# Tuning an antibody against a single-stranded DNA-binding protein

The target is a single-stranded DNA-binding protein from Candidatus Saccharibacteria, and the binder is an antibody Fv.

Target sequence: MARGFSKAIITGNVVRDPELRATSGGTQVCSFSVAVNYNYVQNGEKKEQVSYINCSAWGKAGEVIAQYAKKGTGILVSGRLSQRAFEDKTGAKRSATEIVVEDFNFLGGASEGSSSRSFASSSNDESADIIPDDIPDEPIDLSEVPF

Starting design: VH: DVQLQESGPSLVKPSQTLSLTCSVTGDSIGRFAWSWIRKFPGNRLEYMGYVSSSGKKFYNPSLKSRISITRDTSKNQYYLDLNSVTTEDTATYYCANLARPYWGQGTLVTVSA VL: DIVLTQSPATLSVTPGNSVSLSCRASQSVSDYLHWYQQKSHESPRLLIKYTDMLESGIPSRFSGSGSGTDFTLSINSVETEDFGMYFCQQARDDLSTFGGGTKLEIK

Predicted complex (target, then binder):
Amino acid sequence: MARGFSKAIITGNVVRDPELRATSGGTQVCSFSVAVNYNYVQNGEKKEQVSYINCSAWGKAGEVIAQYAKKGTGILVSGRLSQRAFEDKTGAKRSATEIVVEDFNFLGGASEGSSSRSFASSSNDESADIIPDDIPDEPIDLSEVPF
Amino acid sequence: DVQLQESGPSLVKPSQTLSLTCSVTGDSIGRFAWSWIRKFPGNRLEYMGYVSSSGKKFYNPSLKSRISITRDTSKNQYYLDLNSVTTEDTATYYCANLARPYWGQGTLVTVSA
Amino acid sequence: DIVLTQSPATLSVTPGNSVSLSCRASQSVSDYLHWYQQKSHESPRLLIKYTDMLESGIPSRFSGSGSGTDFTLSINSVETEDFGMYFCQQARDDLSTFGGGTKLEIK
Repeated sequence: MARGFSKAIITGNVVRDPELRATSGGTQVCSFSVAVNYNYVQNGEKKEQVSYINCSAWGKAGEVIAQYAKKGTGILVSGRLSQRAFEDKTGAKRSATEIVVEDFNFLGGASEGSSSRSFASSSNDESADIIPDDIPDEPIDLSEVPF
Repeated sequence: DVQLQESGPSLVKPSQTLSLTCSVTGDSIGRFAWSWIRKFPGNRLEYMGYVSSSGKKFYNPSLKSRISITRDTSKNQYYLDLNSVTTEDTATYYCANLARPYWGQGTLVTVSA
Repeated sequence: DIVLTQSPATLSVTPGNSVSLSCRASQSVSDYLHWYQQKSHESPRLLIKYTDMLESGIPSRFSGSGSGTDFTLSINSVETEDFGMYFCQQARDDLSTFGGGTKLEIK
């Protein structure tokens, strides 16, 4: 029998304080999202696209992330992809994809949520607030995005 | 400092409903799952069920026709109702949060005519 | 249901000696296996989580090992305060289950 393989590796900033939940048996599950920026140039202008990538961390990893990560924490996450199906509020069938954390590292020198020093030596005028106030509760509909 | 305290009758007659209350101080029952677990004479532990942070419920299949777990977040309490008890339901009943974990002190309920 | 079988049912030991307690699962629980201690008239106390992770405040003489279906709790140099019941718990499924327990008693 052939087993499938999936792997995703991202870096970015935690969108909001991670949510720690537990199974009925006490296994910790930490849910969080990572804001991943992609900068590009279009028609001579700088543009920025932000992807919000859902992550879950189970057991030991979940406890560590929930304890130390906060909104704005820089993080590297690697893990397998997991997809779930659900119905939204209108009854439409949707799917959500997340990274199930297998390994992670907190990134030094990042913004809040890290105990590192500031490294902004030559430019301090860039906007620091990239994370929107109102993050969607439902997964983004990927059926409209070509691959 | 978090405490869980079971309360309710210590003696219940067969065929009646066993009703227990867990009072929680020092933490909010609006977070994590809150469970009922019982220990029979002879030290066997049985997981009975939970109510989650969102109010979702899970019951051990062996009990699901007889068990109800509810909560009142304004009182920071959650409850166990076990219907149609028999002498085989005699046990020490614990409320617990296995995520923290927290356990109540336990209350012995005897089912006897 | 996942059945956890603990052995031995009773273990008599002289303080200062070391012991090992066994927990076997009827199917794999990965590393989602926890160990509790319960003394007379007390609530269960978590000792080891996720097979081998020592809970804060628990003496280092306690340790856990194993994986999948076979797990061991070890106590190096048993102290008088260690006597009591020991339970394993699996947290792999929505329906958590417990072992039948091992009573650790003074020889």

Numbering is sequential along each chain, not by an antibody scheme. The starting design sits on the target's R21–Q28 stretch, which turns through a small loop at S24 and G25, and on a neighbouring patch around G59, K60 and E63. All structures and binding effects here are computed estimates that only experiments could confirm.

Each trial applies a few swaps to the baseline, the best design so far.

## Trial 1: Heavy-chain A33H/L98S, light-chain A91R

Computed binding goes down sharply, and the variant has no reliable pose. In the baseline, heavy-chain A33 rests on target S24, while heavy-chain L98 and light-chain A91 lie against target G25. Histidine and arginine may crowd this loop, and serine gives up leucine's nonpolar surface.

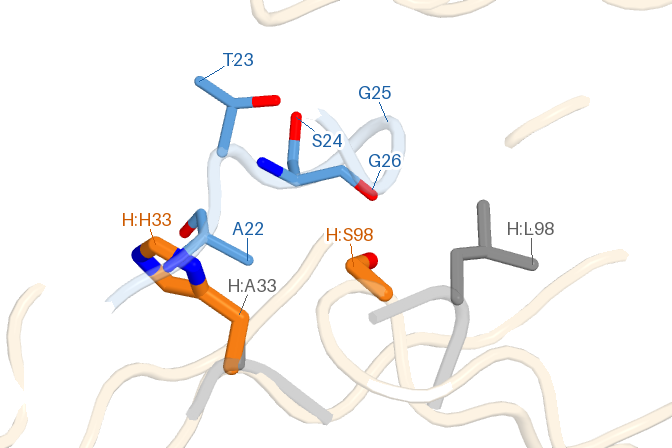
Heavy-chain A33H/L98S beside target S24 and G25, with old side chains gray, new ones orange and target residues blue. Throughout, dashed lines are the polar contacts of just the one model drawn; a bond that most other predictions lack is treated as absent in the text.

## Trial 2: Heavy-chain A33S, light-chain R92K

The pair scores above the baseline and replaces it. The pose shifts, and heavy-chain S33 lacks alanine's steady contact with target S24. Neither arginine nor lysine at light-chain 92 touches the target consistently, so the contacts don't explain the gain.

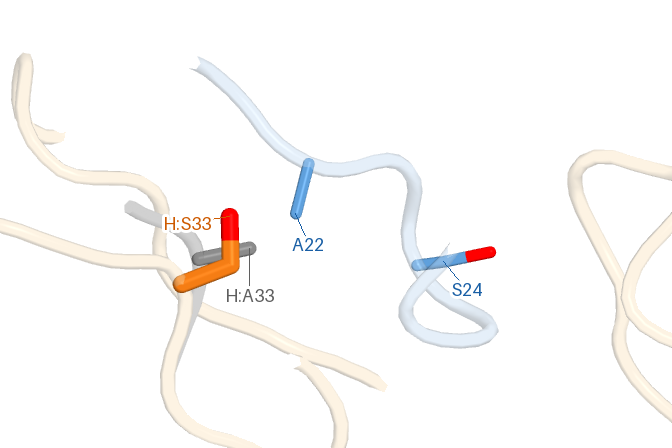
Heavy-chain A33S near target A22 and S24.

## Trial 3: Heavy-chain L98F, light-chain Y32W/S96L

This brings a large predicted loss. Heavy-chain L98 and, more faintly, light-chain S96 meet target G25, and light-chain Y32 leans on target T27. All three replacements are bigger, which may explain why no convincing complex emerges.

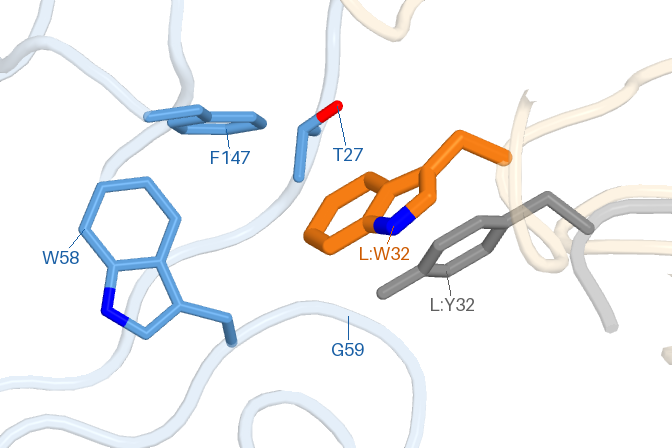
Light-chain Y32W with target T27, W58 and G59.

## Trial 4: Heavy-chain Y50F/L98R, light-chain Y50N

The variant is far inferior by the score, and its placement is uncertain. Light-chain Y50, in CDR-L2, covers target G59, K60 and E63 and hydrogen-bonds to E63 and the Q28 backbone. Asparagine is probably too short to do all that. The heavy-chain swaps also remove a hydroxyl from the ring against target S24 and put a charge where leucine met G25.

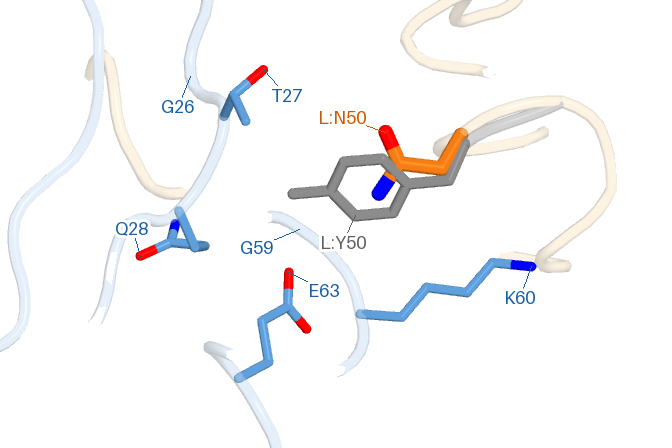
Light-chain Y50N among target Q28, G59, K60 and E63.

## Trial 5: Heavy-chain R100N, light-chain H34Q

Computed binding goes up, and both swaps are carried forward. Neither new residue holds a steady contact, and previously only light-chain H34 grazed target G25.

The effect looks indirect, because the pose shifts and bonds appear along the target's acidic C-terminal tail. Heavy-chain K56 forms a salt bridge with target D134, light-chain S30 hydrogen-bonds to target D141, and light-chain Y32 to the target's I140 backbone.

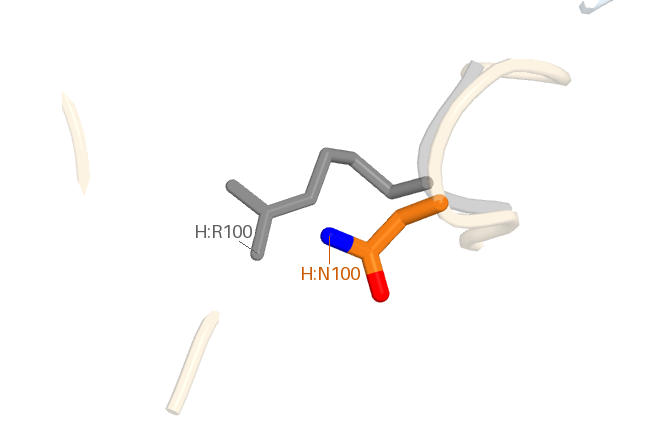
Heavy-chain R100N, with no target residue near enough to draw.

## Trial 6: Heavy-chain L98Y, light-chain S28F/D93N

These swaps score far below the baseline, leaving no dependable pose. Light-chain D93N removes a negative charge near target E138, which looks helpful on paper. However, light-chain S28F gives up a hydrogen bond to target E144, and heavy-chain L98Y puts a bulky ring where leucine fitted against target G25.

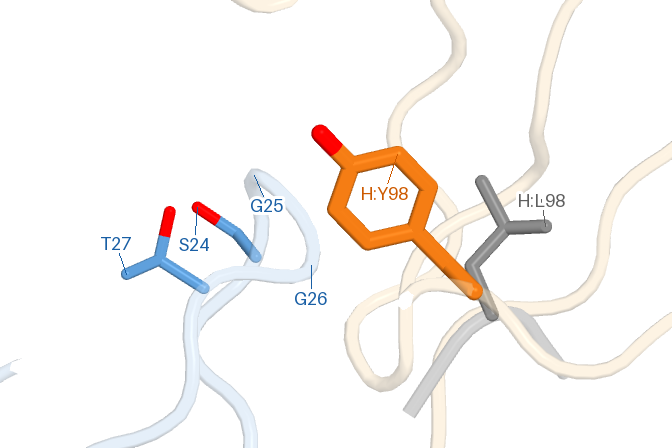
Heavy-chain L98Y beside target S24 through T27.

## Trial 7: Heavy-chain L98R, light-chain Y32F

Computed binding drops steeply, and the fit is unresolved. Light-chain Y32 touches target T27, P139 and I140 and hydrogen-bonds to the I140 backbone. Phenylalanine keeps the ring but lacks the hydroxyl. Its cost can't be separated from that of an arginine at heavy-chain 98, the position facing target G25.

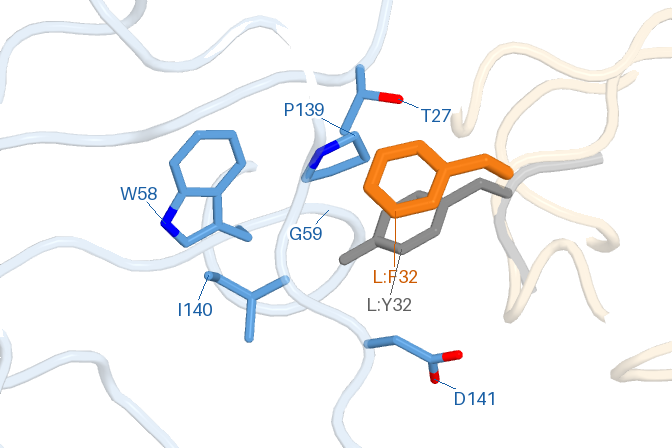
Light-chain Y32F with target T27, P139 and I140.

## Trial 8: Heavy-chain L98I, light-chain Y50N

The result is a large predicted loss, with no trustworthy pose. Isoleucine is about leucine's size but branches closer to the backbone, so it may sit differently on target G25. Light-chain Y50N again removes the ring linking target T27 and Q28 to K60 and E63, and could be enough by itself.

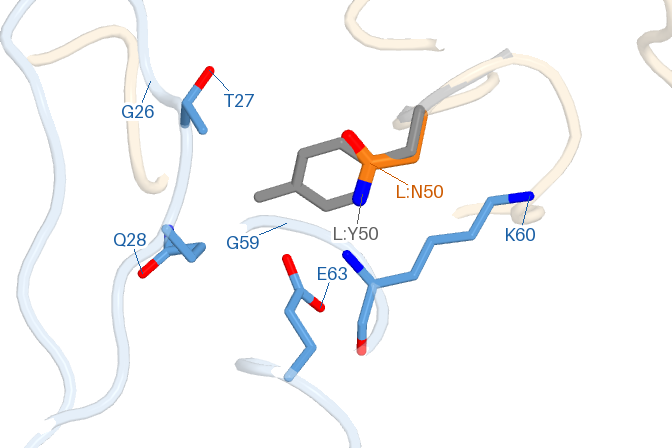
Light-chain Y50N near target T27, Q28, K60 and E63.

## Trial 9: Light-chain S28R/A91L

This design scores well below the baseline and finds no settled position. Arginine might have paired with target E144, light-chain S28's hydrogen-bond partner. But light-chain A91 sits against target G25, with its backbone bonded to target T27. Leucine, like arginine in trial 1, may simply be too large there.

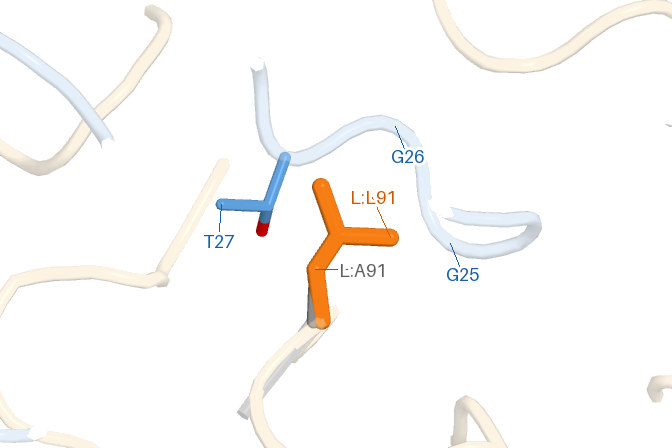
Light-chain A91L beside target G25, G26 and T27.

## Trial 10: Heavy-chain S53P, light-chain S30H/D93S

The variant is superior by the score and becomes the baseline. Light-chain H30 lies against target A128 and I130, where serine had bonded to D141. Light-chain D93S removes the charge near target E138, and the serine brushes target D133 and D134. Heavy-chain P53 lightly touches target D137, whereas serine had no regular partner.

The pose shifts too. Heavy-chain S52 and S54 gain hydrogen bonds to target D137, and heavy-chain Y50 moves its bond from D137 to D134. Heavy-chain K56 loses its salt bridge, and light-chain Y32 leaves target P139. Less repulsion from the acidic tail may help, but no swap can take the credit alone.

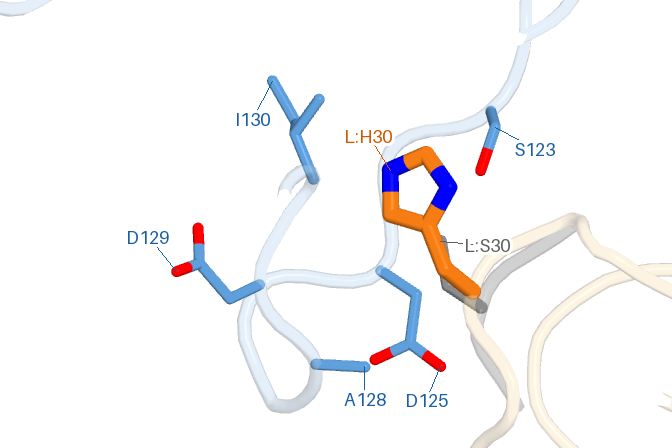
Light-chain S30H with target D125, A128 and I130.

## Trial 11: Heavy-chain S33A, light-chain D94M

Computed binding stays about level, so the baseline stands. Heavy-chain S33 now touches target S24, a contact alanine doesn't hold. Light-chain D94 contacts target D133 and bonds to the D134 backbone despite the like charge nearby. Methionine only rests against D134, so relieved repulsion may offset the lost bond. Elsewhere, light-chain K92 gains contact with target D129, and light-chain K49 loses its packing against target E63.

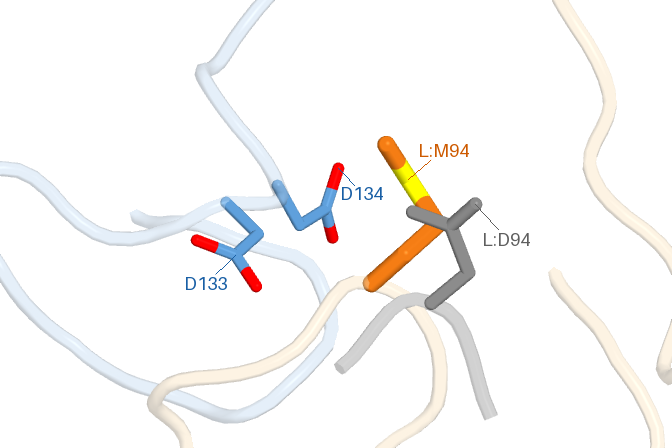
Light-chain D94M beside target D133 and D134.

## Trial 12: Heavy-chain K56E, light-chain Y32D

A large predicted loss follows, without a credible pose. Light-chain Y32 now joins target T27 to I130 and P132 and bonds to the I130 backbone, a span aspartate is unlikely to cover. Heavy-chain K56 only grazes target D137, but both swaps add negative charge near an acidic tail.

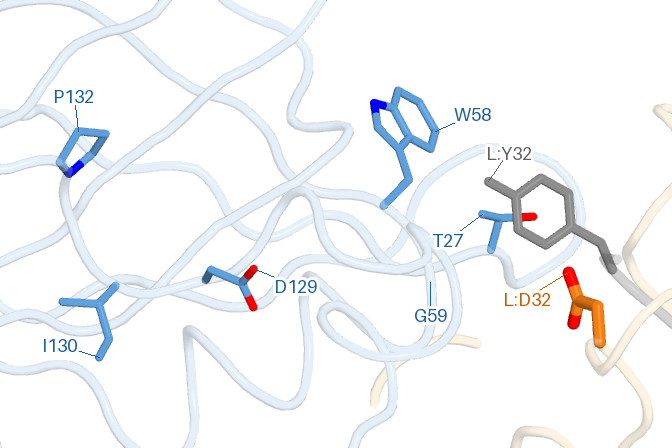
Light-chain Y32D among target T27, D129, I130 and P132.

## Trial 13: Heavy-chain Y50L, light-chain Y32G

The pair is much inferior by the score, and no clear binding mode remains. Leucine cannot make heavy-chain Y50's hydrogen bond to target D134 and may fit S24 differently. Glycine removes the whole light-chain ring that meets target T27, I130 and P132.

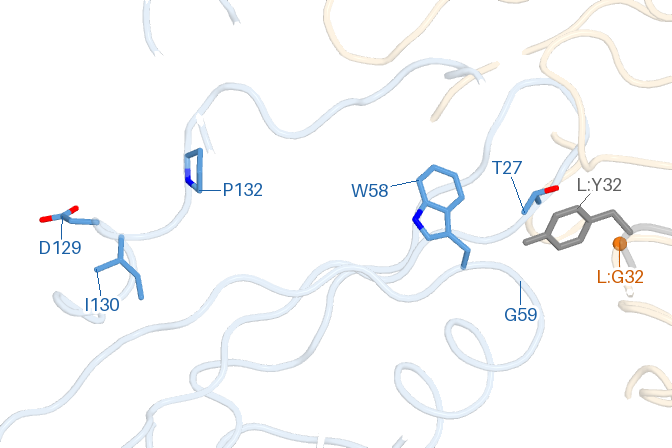
Light-chain Y32G near target T27, I130 and P132.

## Trial 14: Heavy-chain Y50R, light-chain Y50I

Computed binding goes far down, with the pose in doubt. The heavy-chain arginine could in principle pair with target D134, but it lacks the ring that rested on S24. The light-chain isoleucine has no polar side-chain group to bond with target Q28 or E63.

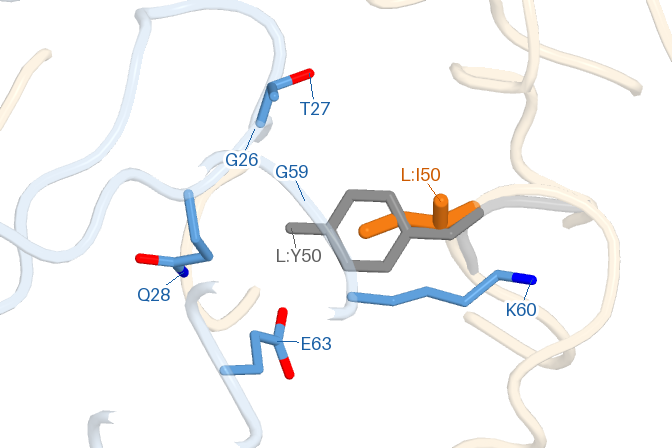
Light-chain Y50I among target T27, Q28, K60 and E63.

## Trial 15: Heavy-chain S35G, light-chain Y32V/Y50P

The variant scores far below the baseline and cannot be placed reliably. Heavy-chain S35 only skims target S24. The likelier cause is losing both light-chain tyrosines that flank target T27, since valine and proline offer neither their reach nor their hydroxyls.

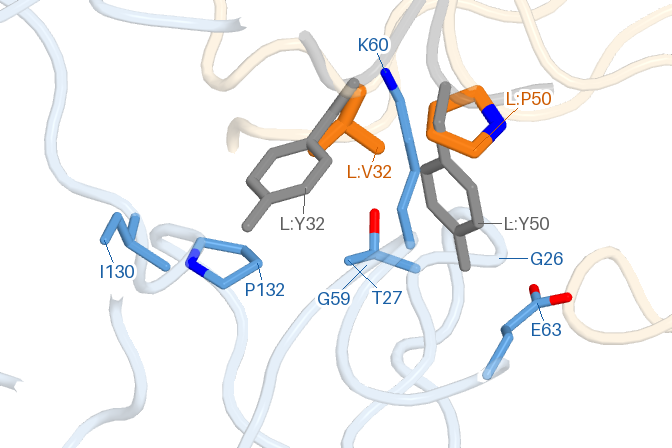
Light-chain Y32V/Y50P with target T27, K60, E63, I130 and P132.

## What this target wants

The best design comes from trial 10, carrying heavy-chain A33S/S53P/R100N and light-chain S30H/H34Q/R92K/D93S. Its computed binding is far above the start's, though its modelled interface is only moderately certain.

Final design: VH: DVQLQESGPSLVKPSQTLSLTCSVTGDSIGRFSWSWIRKFPGNRLEYMGYVSPSGKKFYNPSLKSRISITRDTSKNQYYLDLNSVTTEDTATYYCANLANPYWGQGTLVTVSA VL: DIVLTQSPATLSVTPGNSVSLSCRASQSVHDYLQWYQQKSHESPRLLIKYTDMLESGIPSRFSGSGSGTDFTLSINSVETEDFGMYFCQQAKSDLSTFGGGTKLEIK

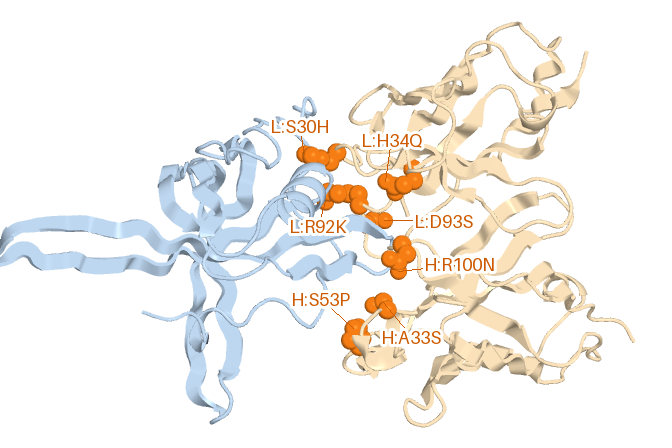
The final complex, with the target pale blue, the binder pale orange and side chains that differ from the start as orange spheres.

Every trial combined swaps, so single-position lessons are inferences. The predictions favor a close fit around target S24–Q28: leucine at heavy-chain 98, a small residue at light-chain 91, and serine or alanine at heavy-chain 33. They also favor three tyrosines, each combining ring packing with hydrogen bonding. Light-chain Y50 spans target T27 to E63, light-chain Y32 links T27 to I130 and P132, and heavy-chain Y50 links S24 to D134.

Around this core, the modelled interface uses complementary charges: light-chain K49 with target E63, light-chain D52 with target K60, and light-chain K92 with target D133. Heavy-chain S52 and S54 bond to target D137, and light-chain H30 covers target A128 and I130. These tail contacts move between designs and deserve less trust.

The predictions argue against replacing the tyrosines or heavy-chain L98, crowding target G25, or adding negative charge beside the tail.